# Changing a nanobody against a Burkholderiaceae coil containing protein

The target is a coil containing protein from Burkholderiaceae, possibly a single domain of it: MNHHQLEKDIEHLEHVIARLSGNDRIPLSYWRNRVDSVSSANLVPSQAQRVKRMSEALCELEARAKERV

The starting binder is a nanobody, numbered sequentially along its chain: QLQLVESGGGLVQAGGSLRLSCTASGRTGLMGWFRQGPGKEREFVASIGWDDGNTYYADSVKGRFTISRDNAKNTLYLQMNSLKSEDTAVYYCAKLGLDYFYDDDDDDEDEDVWGKGTRVTVSS

The two are predicted to dock like this:
């Protein structure tokens, strides 16, 4: 397991998800897939908390996208 | 200007196979396949990571589709096996500009680039 690469992935996803509007050209299903992928990795507790926050933020964006349909 | 050209779509029987190709005309980036079925929103199908070569798949295609990339030819492939009627869609190749979210780069690479699409119809 490459913990350095995992931390880079988490940092990147945090930055992207914080900037998503829910109206972006790239479908939310892509970002959900990326977050779920890091969630299945062997995370230390601080990483697990950050991933949980990202997943919650995506849930809010997903809920808003459904509401707009 | 980067252009993406998809090919390989067509009509196929359920249970059959198709291979889609996507050729880039310029600089490469993170590449992926997306699709839009009749009356549905565009959805993620598969991607390949630009740094690590890791592949990612939507749950609906996992085990049936395989993404690959030939860097020498600037070509992205999607091998689709065990096709089902629900796979009927227009399939799009896309370059994802992950760098545009960091705001560290002022060039035109910030935009996502989408191909025109190739139609796949799976009949029963």
């Amino acid at each position: 397991m490459n913990h350095h690469q995992l931390e880079k992935d988490i940092e990147h996803l945090e930055h992207v998800i914080a900037r998503l509007s829910g109206n972006d050209r790239i479908p939310l299903s892509y970002w959900r897939n990326r977050v779920d992928s890091v969630s299945s990795a062997n995370l230390v507790p601080s990483q697990a908390q950050r991933v949980k926050r990202m997943s919650e933020a995506l849930c809010e964006l997903e809920a808003r996208a459904k509401e707009r349909v | 200007q980067l252009q993406l050209v998809e090919s390989g779509g067509g009509l196929v029987q359920a249970g059959g196979s198709l291979r889609l190709s996507c050729t880039a005309s310029g600089r490469t980036g993170l590449m992926g396949w997306f699709r839009q079925g009749p009356g549905k929103e565009r959805e993620f199908v598969a991607s390949i990571g630009w740094d690590d070569g890791n592949t990612y798949y939507a749950d609906s295609v996992k085990g049936r589709f395989t993404i690959s990339r030939d860097n020498a030819k600037n070509t992205l492939y999607l091998q689709m096996n065990s096709l089902k009627s629900e796979d009927t869609a227009v399939y799009y190749c896309a370059k994802l500009g992950l760098d545009y979210f960091y705001d560290d780069d002022d060039d035109d690479e910030d935009e996502d680039v989408w191909g025109k699409g190739t139609r796949v119809t799976v009949s029963s």

Every structure here, like every gain, loss or tie, is a computational estimate rather than a measurement.

## The Ile26 and Tyr30 patch and the target's first helix

Q: Binder Leu96 rests against target Ile26 and Tyr30. Is the L96Q variant predicted to be a poorer binder than the starting design?

A: Yes, a poorer one, so Leu96 stays. The variant cannot be placed reliably on the target. A polar amide probably suits this greasy patch less well than leucine does.

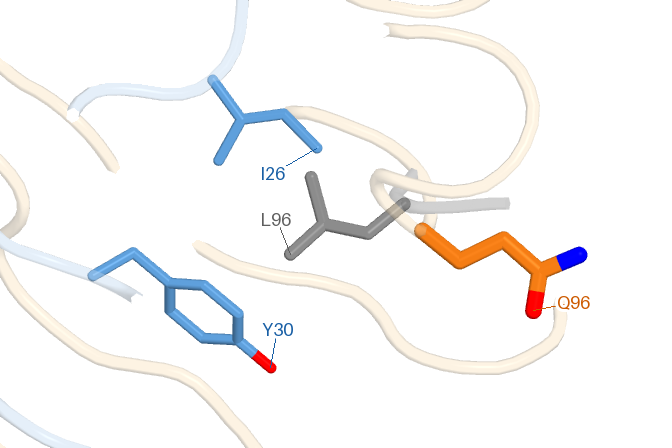
L96Q laid onto the earlier pose, with the old side chain gray, the new one orange, and target Ile26 and Tyr30 blue. Here and below, any dashes link polar atoms that lie close in one sampled model; some don't hold up in repeat predictions, and the text doesn't count them.

Q: Binder Asn54 makes no lasting contact with the target. Would N54R be a step backward?

A: No, it is a predicted step forward, and becomes the running best. Arg54 reaches target Gln5 and forms a salt bridge with target Asp9. That pairing seems to outweigh any repulsion from nearby target Arg34.

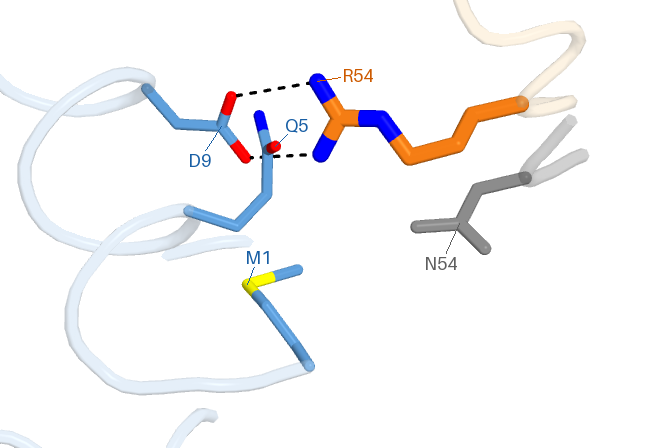
N54R with target Met1, Gln5 and Asp9.

Q: Binder Phe101 lies against target Arg19. Does the F101Y variant show enhanced predicted affinity over the running best?

A: No, comparable, and Phe101 stays. Tyr101 makes a backbone hydrogen bond with target His15 instead, apparently an even trade.

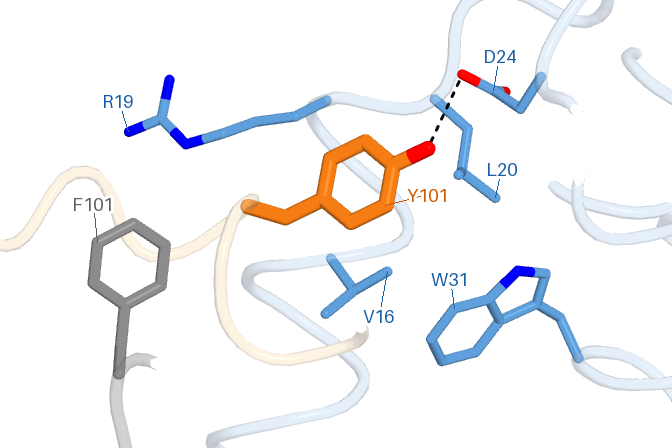
F101Y near target Val16, Arg19 and Leu20, with the old binder laid onto the new pose.

Q: Binder Tyr56 contacts target Arg34 and Ser37, binder Leu98 grazes target Val16, and binder Phe101 meets target Arg19. Should the combination of Y56K, L98E and F101Y be avoided?

A: Yes, predicted binding drops sharply, and no dependable pose emerges. F101Y is neutral alone, so suspicion falls on its companions. Lysine could be repelled by target Arg34, and glutamate may sit poorly beside nonpolar target Val16.

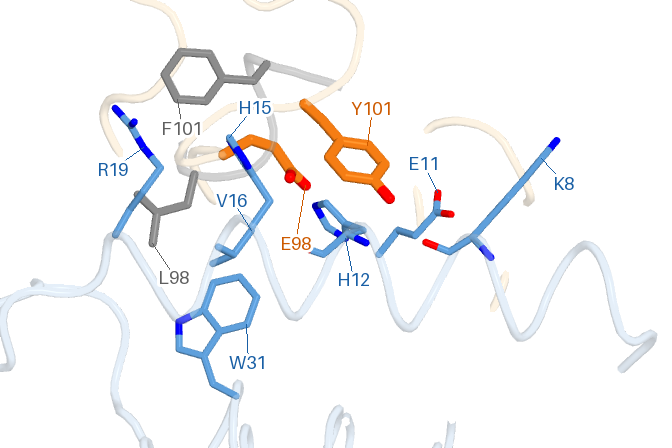
F101Y and L98E laid onto the earlier pose, near target His12, His15, Val16 and Arg19.

Q: Neither Gly97 nor Glu109 of the binder touches the target consistently. Is the variant with G97P and E109Y a poorer binder than the running best?

A: No, it is predicted to be better, and both changes are kept. Pro97 settles against target Ile26, while binder Tyr109 finds no regular partner. Proline may add nonpolar contact and stiffen the loop, but the two changes are not tested separately.

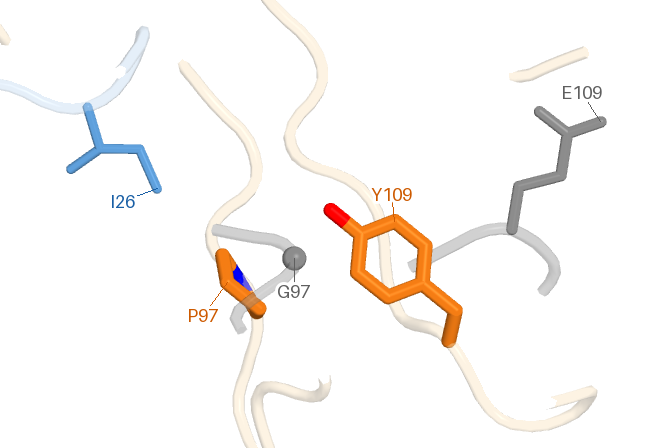
G97P and E109Y with target Ile26, the old binder laid onto the new pose.

## Around target Trp31, His12 and Asp9

Q: Binder Leu96 still sits on target Ile26 and Tyr30. Would L96P be a step backward?

A: Yes, modelled binding worsens. Pro96 keeps both partners and adds target Trp31, and binder Phe34 gains target Ile26. However, binder Tyr100 loses target Val16 and Trp31, and binder Arg42 loses target Pro27. Adjacent prolines may reshape the loop at a cost that exceeds the local gain.

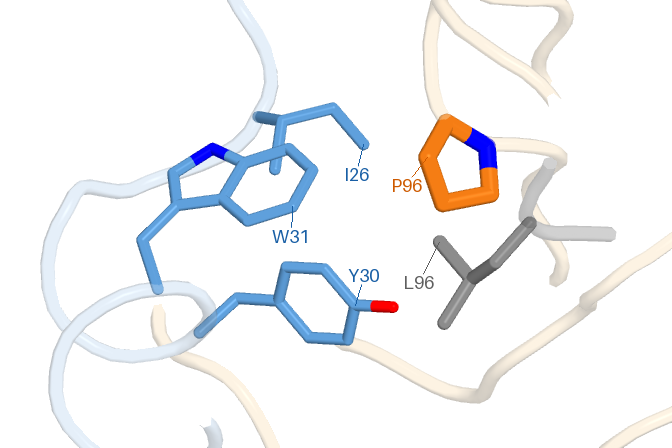
L96P with target Ile26, Tyr30 and Trp31.

Q: Binder Gly49 has no stable contact, and binder Leu98 only brushes target His12. Does the variant with G49R and L98Y show enhanced computed affinity?

A: No, diminished. Arg49 forms a salt bridge with target Asp9, and Tyr98 a backbone hydrogen bond with target His12. Binder Pro97 gains target Trp31, and binder Asp110 pairs with target Arg19. Yet binder Arg42 and Tyr100 lose the same contacts as with L96P, which may cancel these gains.

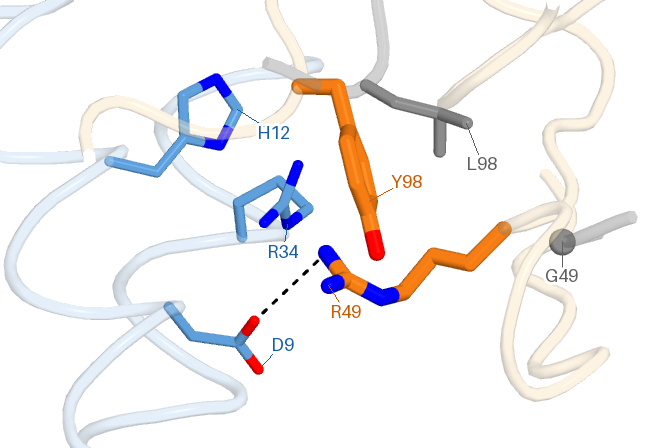
L98Y and G49R with target Asp9, His12 and Arg34.

Q: Binder Arg54 engages target Gln5 and Asp9, while binder Asp99 skims target His12. Should R54Q with D99T be avoided?

A: Yes, predicted binding drops. Thr99 still skims the histidine, but Gln54 holds neither former partner, and binder Arg42 leaves target Pro27. The missing salt bridge is the likeliest cause, since glutamine is uncharged.

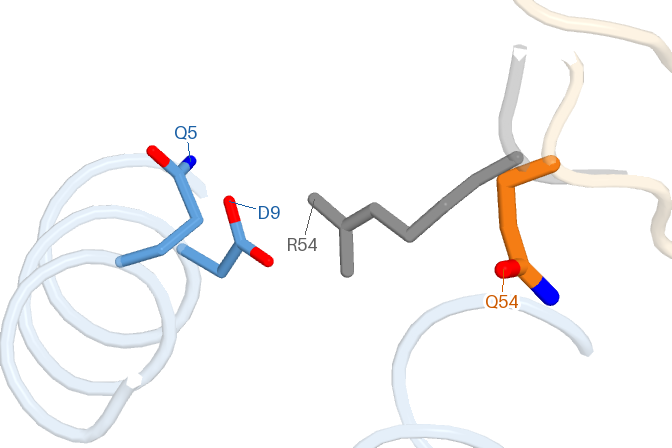
R54Q with target Gln5 and Asp9.

Q: Binder Arg54 pairs with target Asp9, binder Phe101 now just reaches target His15, and binder Tyr109 has no regular partner. Is the variant with R54S, F101Y and Y109E a poorer binder than the running best?

A: Yes, it is predicted to be far poorer. None of the new residues holds the target, and binder Tyr100 loses target Val16 and Trp31. Removing the salt bridge probably contributes, though the contacts do not clearly explain so large a fall.

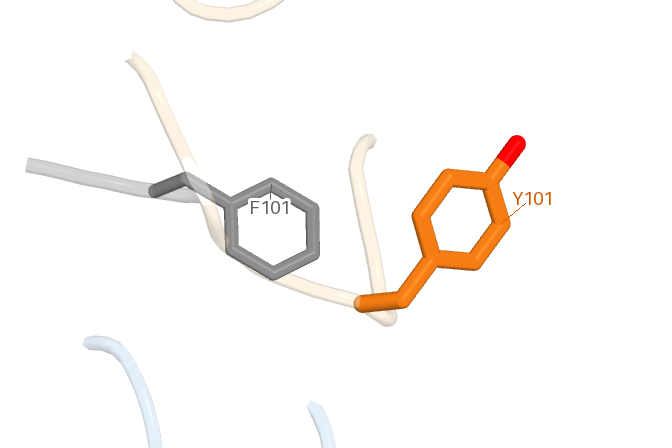
F101Y, with the old binder laid onto the new pose and no target residue close enough to draw.

Q: Binder Ser47 lightly touches target Tyr30, and binder Pro97 leans on target Ile26. Would S47N with P97A be a step backward?

A: Yes, computed binding worsens greatly, and the variant has no trustworthy pose. Alanine may loosen the loop, or asparagine may crowd target Tyr30, but neither can be singled out.

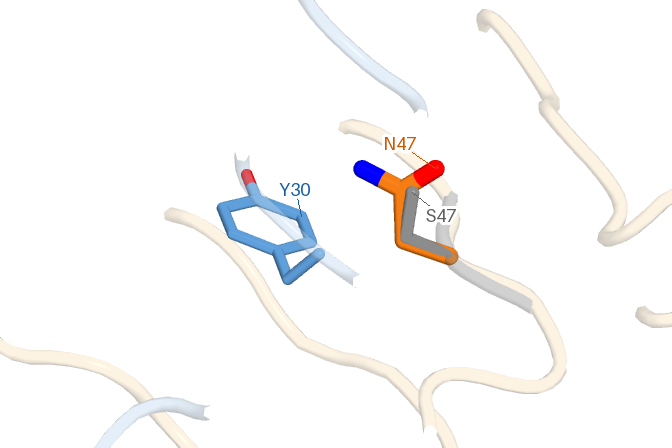
S47N laid onto the earlier pose, beside target Tyr30.

Q: Binder Arg54 meets target Gln5 and Asp9, binder Leu96 covers target Ile26 and Tyr30, and binder Leu98 grazes target His12. Does the variant with R54S, L96V and L98K show enhanced predicted affinity?

A: No, diminished. Val96 adds target Trp31 and Lys98 lies along target His12, but Ser54 holds nothing and binder Arg42 loses target Pro27. The extra packing apparently cannot replace the salt bridge.

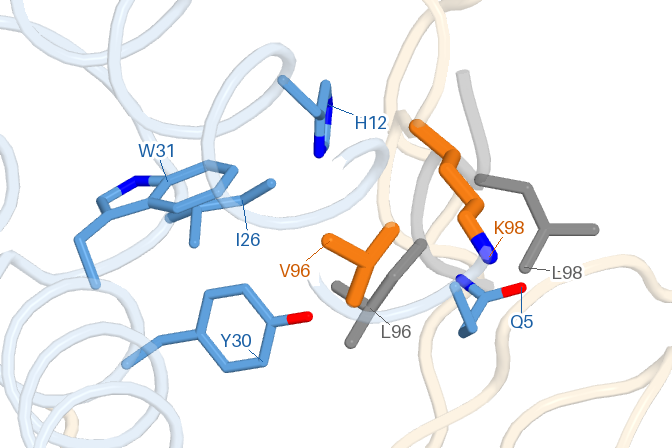
L96V and L98K with target Gln5, His12, Ile26, Tyr30 and Trp31.

Q: Binder Leu98 has only a glancing contact with target His12. Should L98Y on its own be avoided?

A: Not necessarily; it is predicted to be neutral, and Leu98 stays. Tyr98 touches the histidine just as lightly. Binder Tyr100 loses target Val16 and Trp31 here too, which suggests that this loss alone does not explain the earlier setbacks.

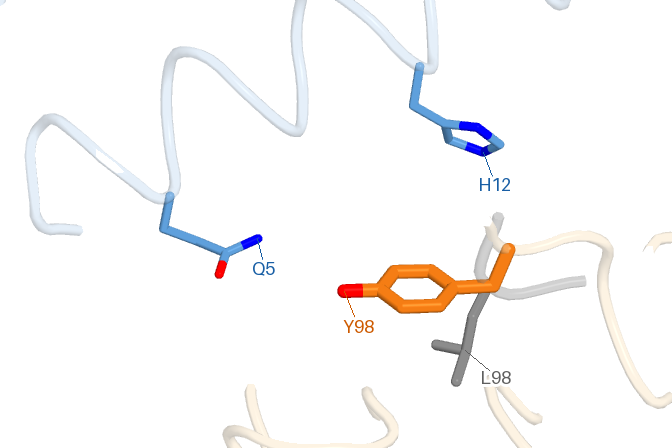
L98Y with target Gln5 and His12.

Q: Binder Arg54 contacts target Gln5 and Asp9, and binder Tyr102 rests on target Arg19. Is the variant with R54Q and Y102E expected to be a poorer binder?

A: Yes, poorer. Both positions lose their contacts, and binder Arg42 parts from target Pro27. Glu102 forms no salt bridge with target Arg19 despite their opposite charges. Every variant that replaces Arg54 has fared worse, which points to its value, although each carries other changes.

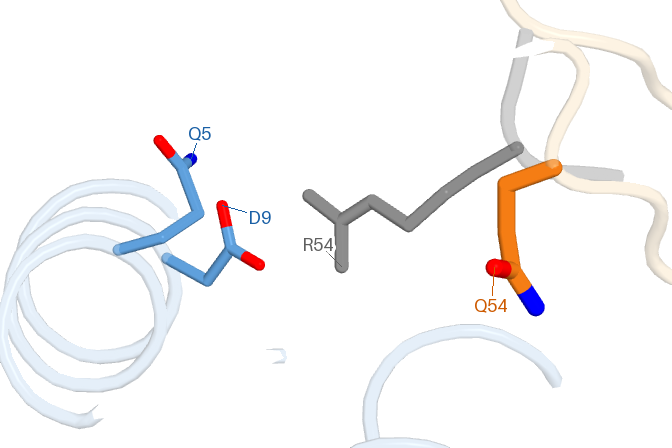
R54Q beside target Gln5 and Asp9.

## The binder's long loop and its neighbours

Q: Binder Gly49 has no regular partner, binder Leu96 contacts target Ile26 and Tyr30, and binder Leu98 brushes target His12. Would G49R, L96P and L98Y together be a step backward?

A: No, they are a predicted step forward, and all three join the running best. The binder shifts on the target. Arg49 contacts target Gln5 and takes over the salt bridge to target Asp9 from binder Arg54. Tyr98 hydrogen-bonds to target Gln5 and makes a backbone hydrogen bond with target His12. Pro96 keeps the leucine's partners and binder Pro97 gains target Trp31, while binder Arg42 and Tyr100 lose target Pro27 and Val16, respectively.

L96P alone and the pair of G49R and L98Y each lower predicted binding, so the benefit depends on the combination. Perhaps the proline shapes the loop for a pose that suits both larger side chains.

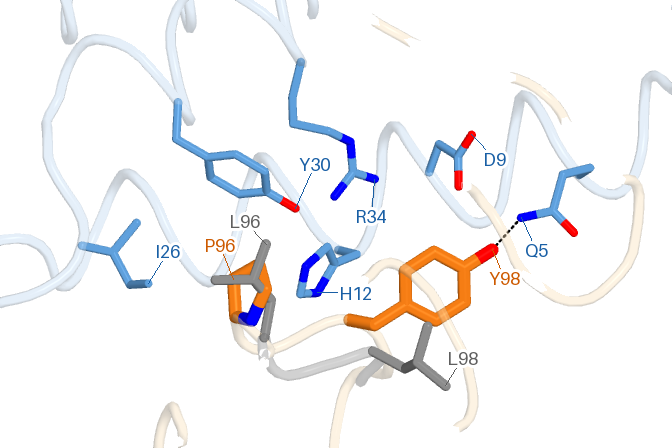
L96P and L98Y with target Gln5, Asp9, His12, Ile26 and Tyr30.

Q: Binder Tyr98 bonds to target Gln5 and His12. Binder Asp112 holds target Arg25 by a salt bridge and a backbone hydrogen bond, and touches target Ile26. Does the variant with Y98N and D112Y show enhanced modelled affinity?

A: No, greatly diminished. The binder adopts a different pose, with Asn98 disengaged and Tyr112 scarcely reaching target Ile26. Two polar anchors seem to be lost at once, and their shares of the damage are unknown.

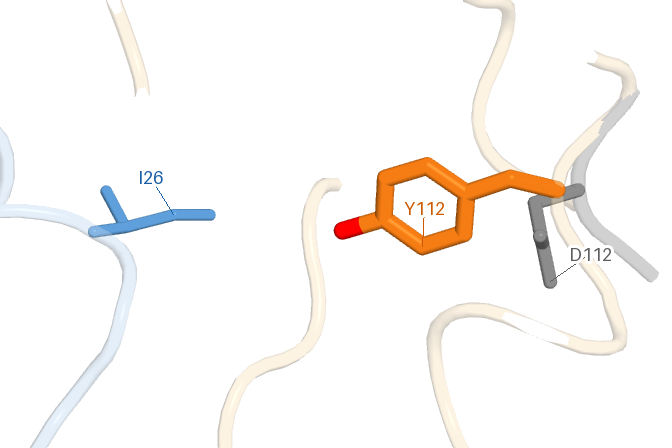
D112Y near target Ile26, with the old binder laid onto the new pose.

Q: Binder Pro96 sits on target Ile26 and Tyr30. Binder Pro97 contacts target Trp31 and has a backbone hydrogen bond with target His12, which binder Asp99 skims. Should the combination of P96L, P97Y and D99S be avoided?

A: Yes, predicted binding drops steeply. Leu96 keeps both partners, and Tyr97 spreads over target Val16, Ile26 and Trp31 but lacks the hydrogen bond. Ser99 disengages and binder Arg49 loses target Gln5, while binder Tyr56 and Phe101 gain contacts. Packing alone does not explain the fall; the prolines may matter for the loop's shape.

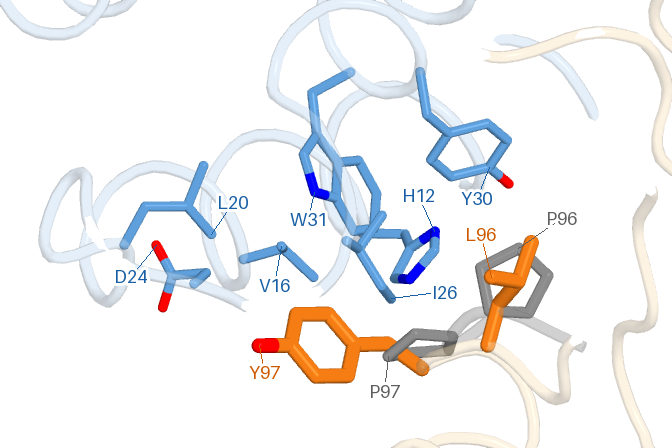
P97Y and P96L with target His12, Val16, Ile26, Tyr30 and Trp31.

## The target helix from Tyr30 to Ser37

Q: Binder Leu30 lies against target Arg34, and binder Asp107 has no lasting contact. Is the variant with L30T and D107E a poorer binder than the running best?

A: No, it is computed to be better, and both changes are kept. Thr30 only grazes target Tyr30, and Glu107 stays free. Binder Tyr56 gains target Arg34, while binder Arg49 loses target Gln5. The smaller threonine may make room for Tyr56, but neither change is tested alone.

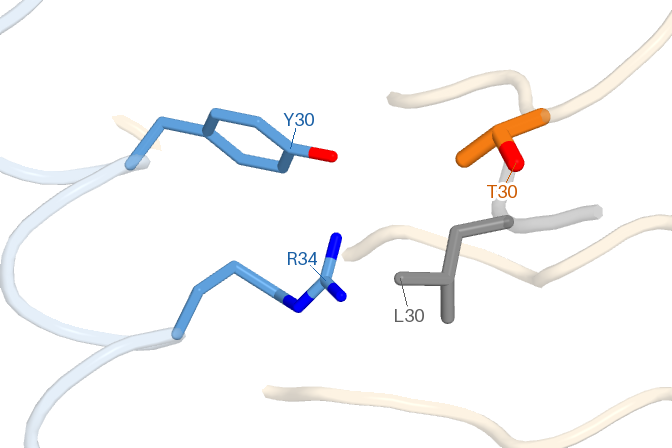
L30T with target Tyr30 and Arg34.

Q: Binder Ser47 brushes target Tyr30. Binder Tyr98 keeps its backbone hydrogen bond with target His12 and now lies against target His15, Val16 and Arg19. Would S47R with Y98V be a step backward?

A: Yes, predicted binding worsens. Arg47 contacts target Tyr30 and Arg34 and hydrogen-bonds to target Asn33 and Ser37, but brings like charges together. Val98 merely grazes target His12, and binder Phe34 and Tyr56 lose target Ile26 and Arg34, respectively. Lost aromatic packing plausibly outweighs the new bonds.

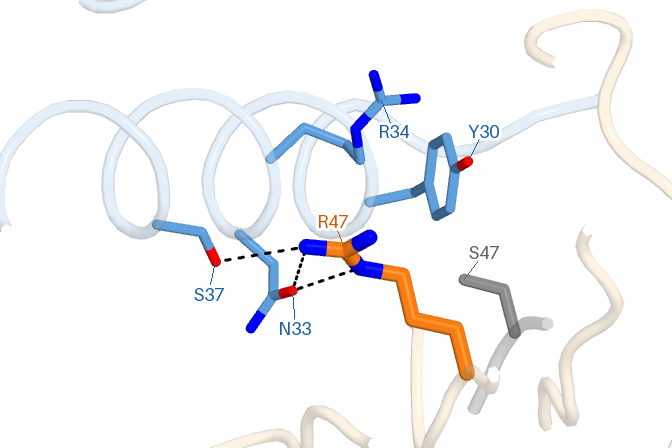
S47R with target Tyr30, Asn33, Arg34 and Ser37.

## The whole interface

The best design carries L30T, G49R, N54R, L96P, G97P, L98Y, D107E and E109Y. It is predicted to bind far better than the start, and its interface is modelled with confidence.

Final sequence: QLQLVESGGGLVQAGGSLRLSCTASGRTGTMGWFRQGPGKEREFVASIRWDDGRTYYADSVKGRFTISRDNAKNTLYLQMNSLKSEDTAVYYCAKPPYDYFYDDDDEDYDEDVWGKGTRVTVSS

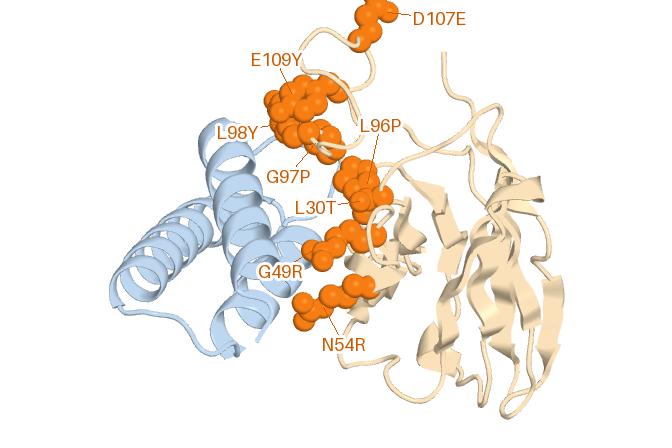
The final complex, with the target pale blue, the binder pale orange and side chains that differ from the start as orange spheres.

The predictions favor nonpolar cover for target Ile26, Tyr30 and Trp31, supplied by binder Phe34, Phe44, Pro96, Pro97 and Trp114. They also favor an arginine within reach of target Asp9. Binder Arg49 finally fills that role, leaving binder Arg54 to hydrogen-bond with target Ser37. Binder Asp112 provides a second charge pair, with target Arg25.

Tyrosines appear to suit the helical faces: binder Tyr56 lies on target Arg34 and Ser37, while binder Tyr98, Tyr100 and Tyr109 line the target from Lys8 to Arg19. Binder Arg49, Pro96 and Tyr98 are favored as a set.

The predictions argue against glutamine at binder position 96 and against leaving target Asp9 unpaired. With less certainty, since these changes come in groups, they also disfavor replacing binder Pro97, Tyr98 or Asp112, and placing a positive charge at binder position 47 or 56, beside target Arg34.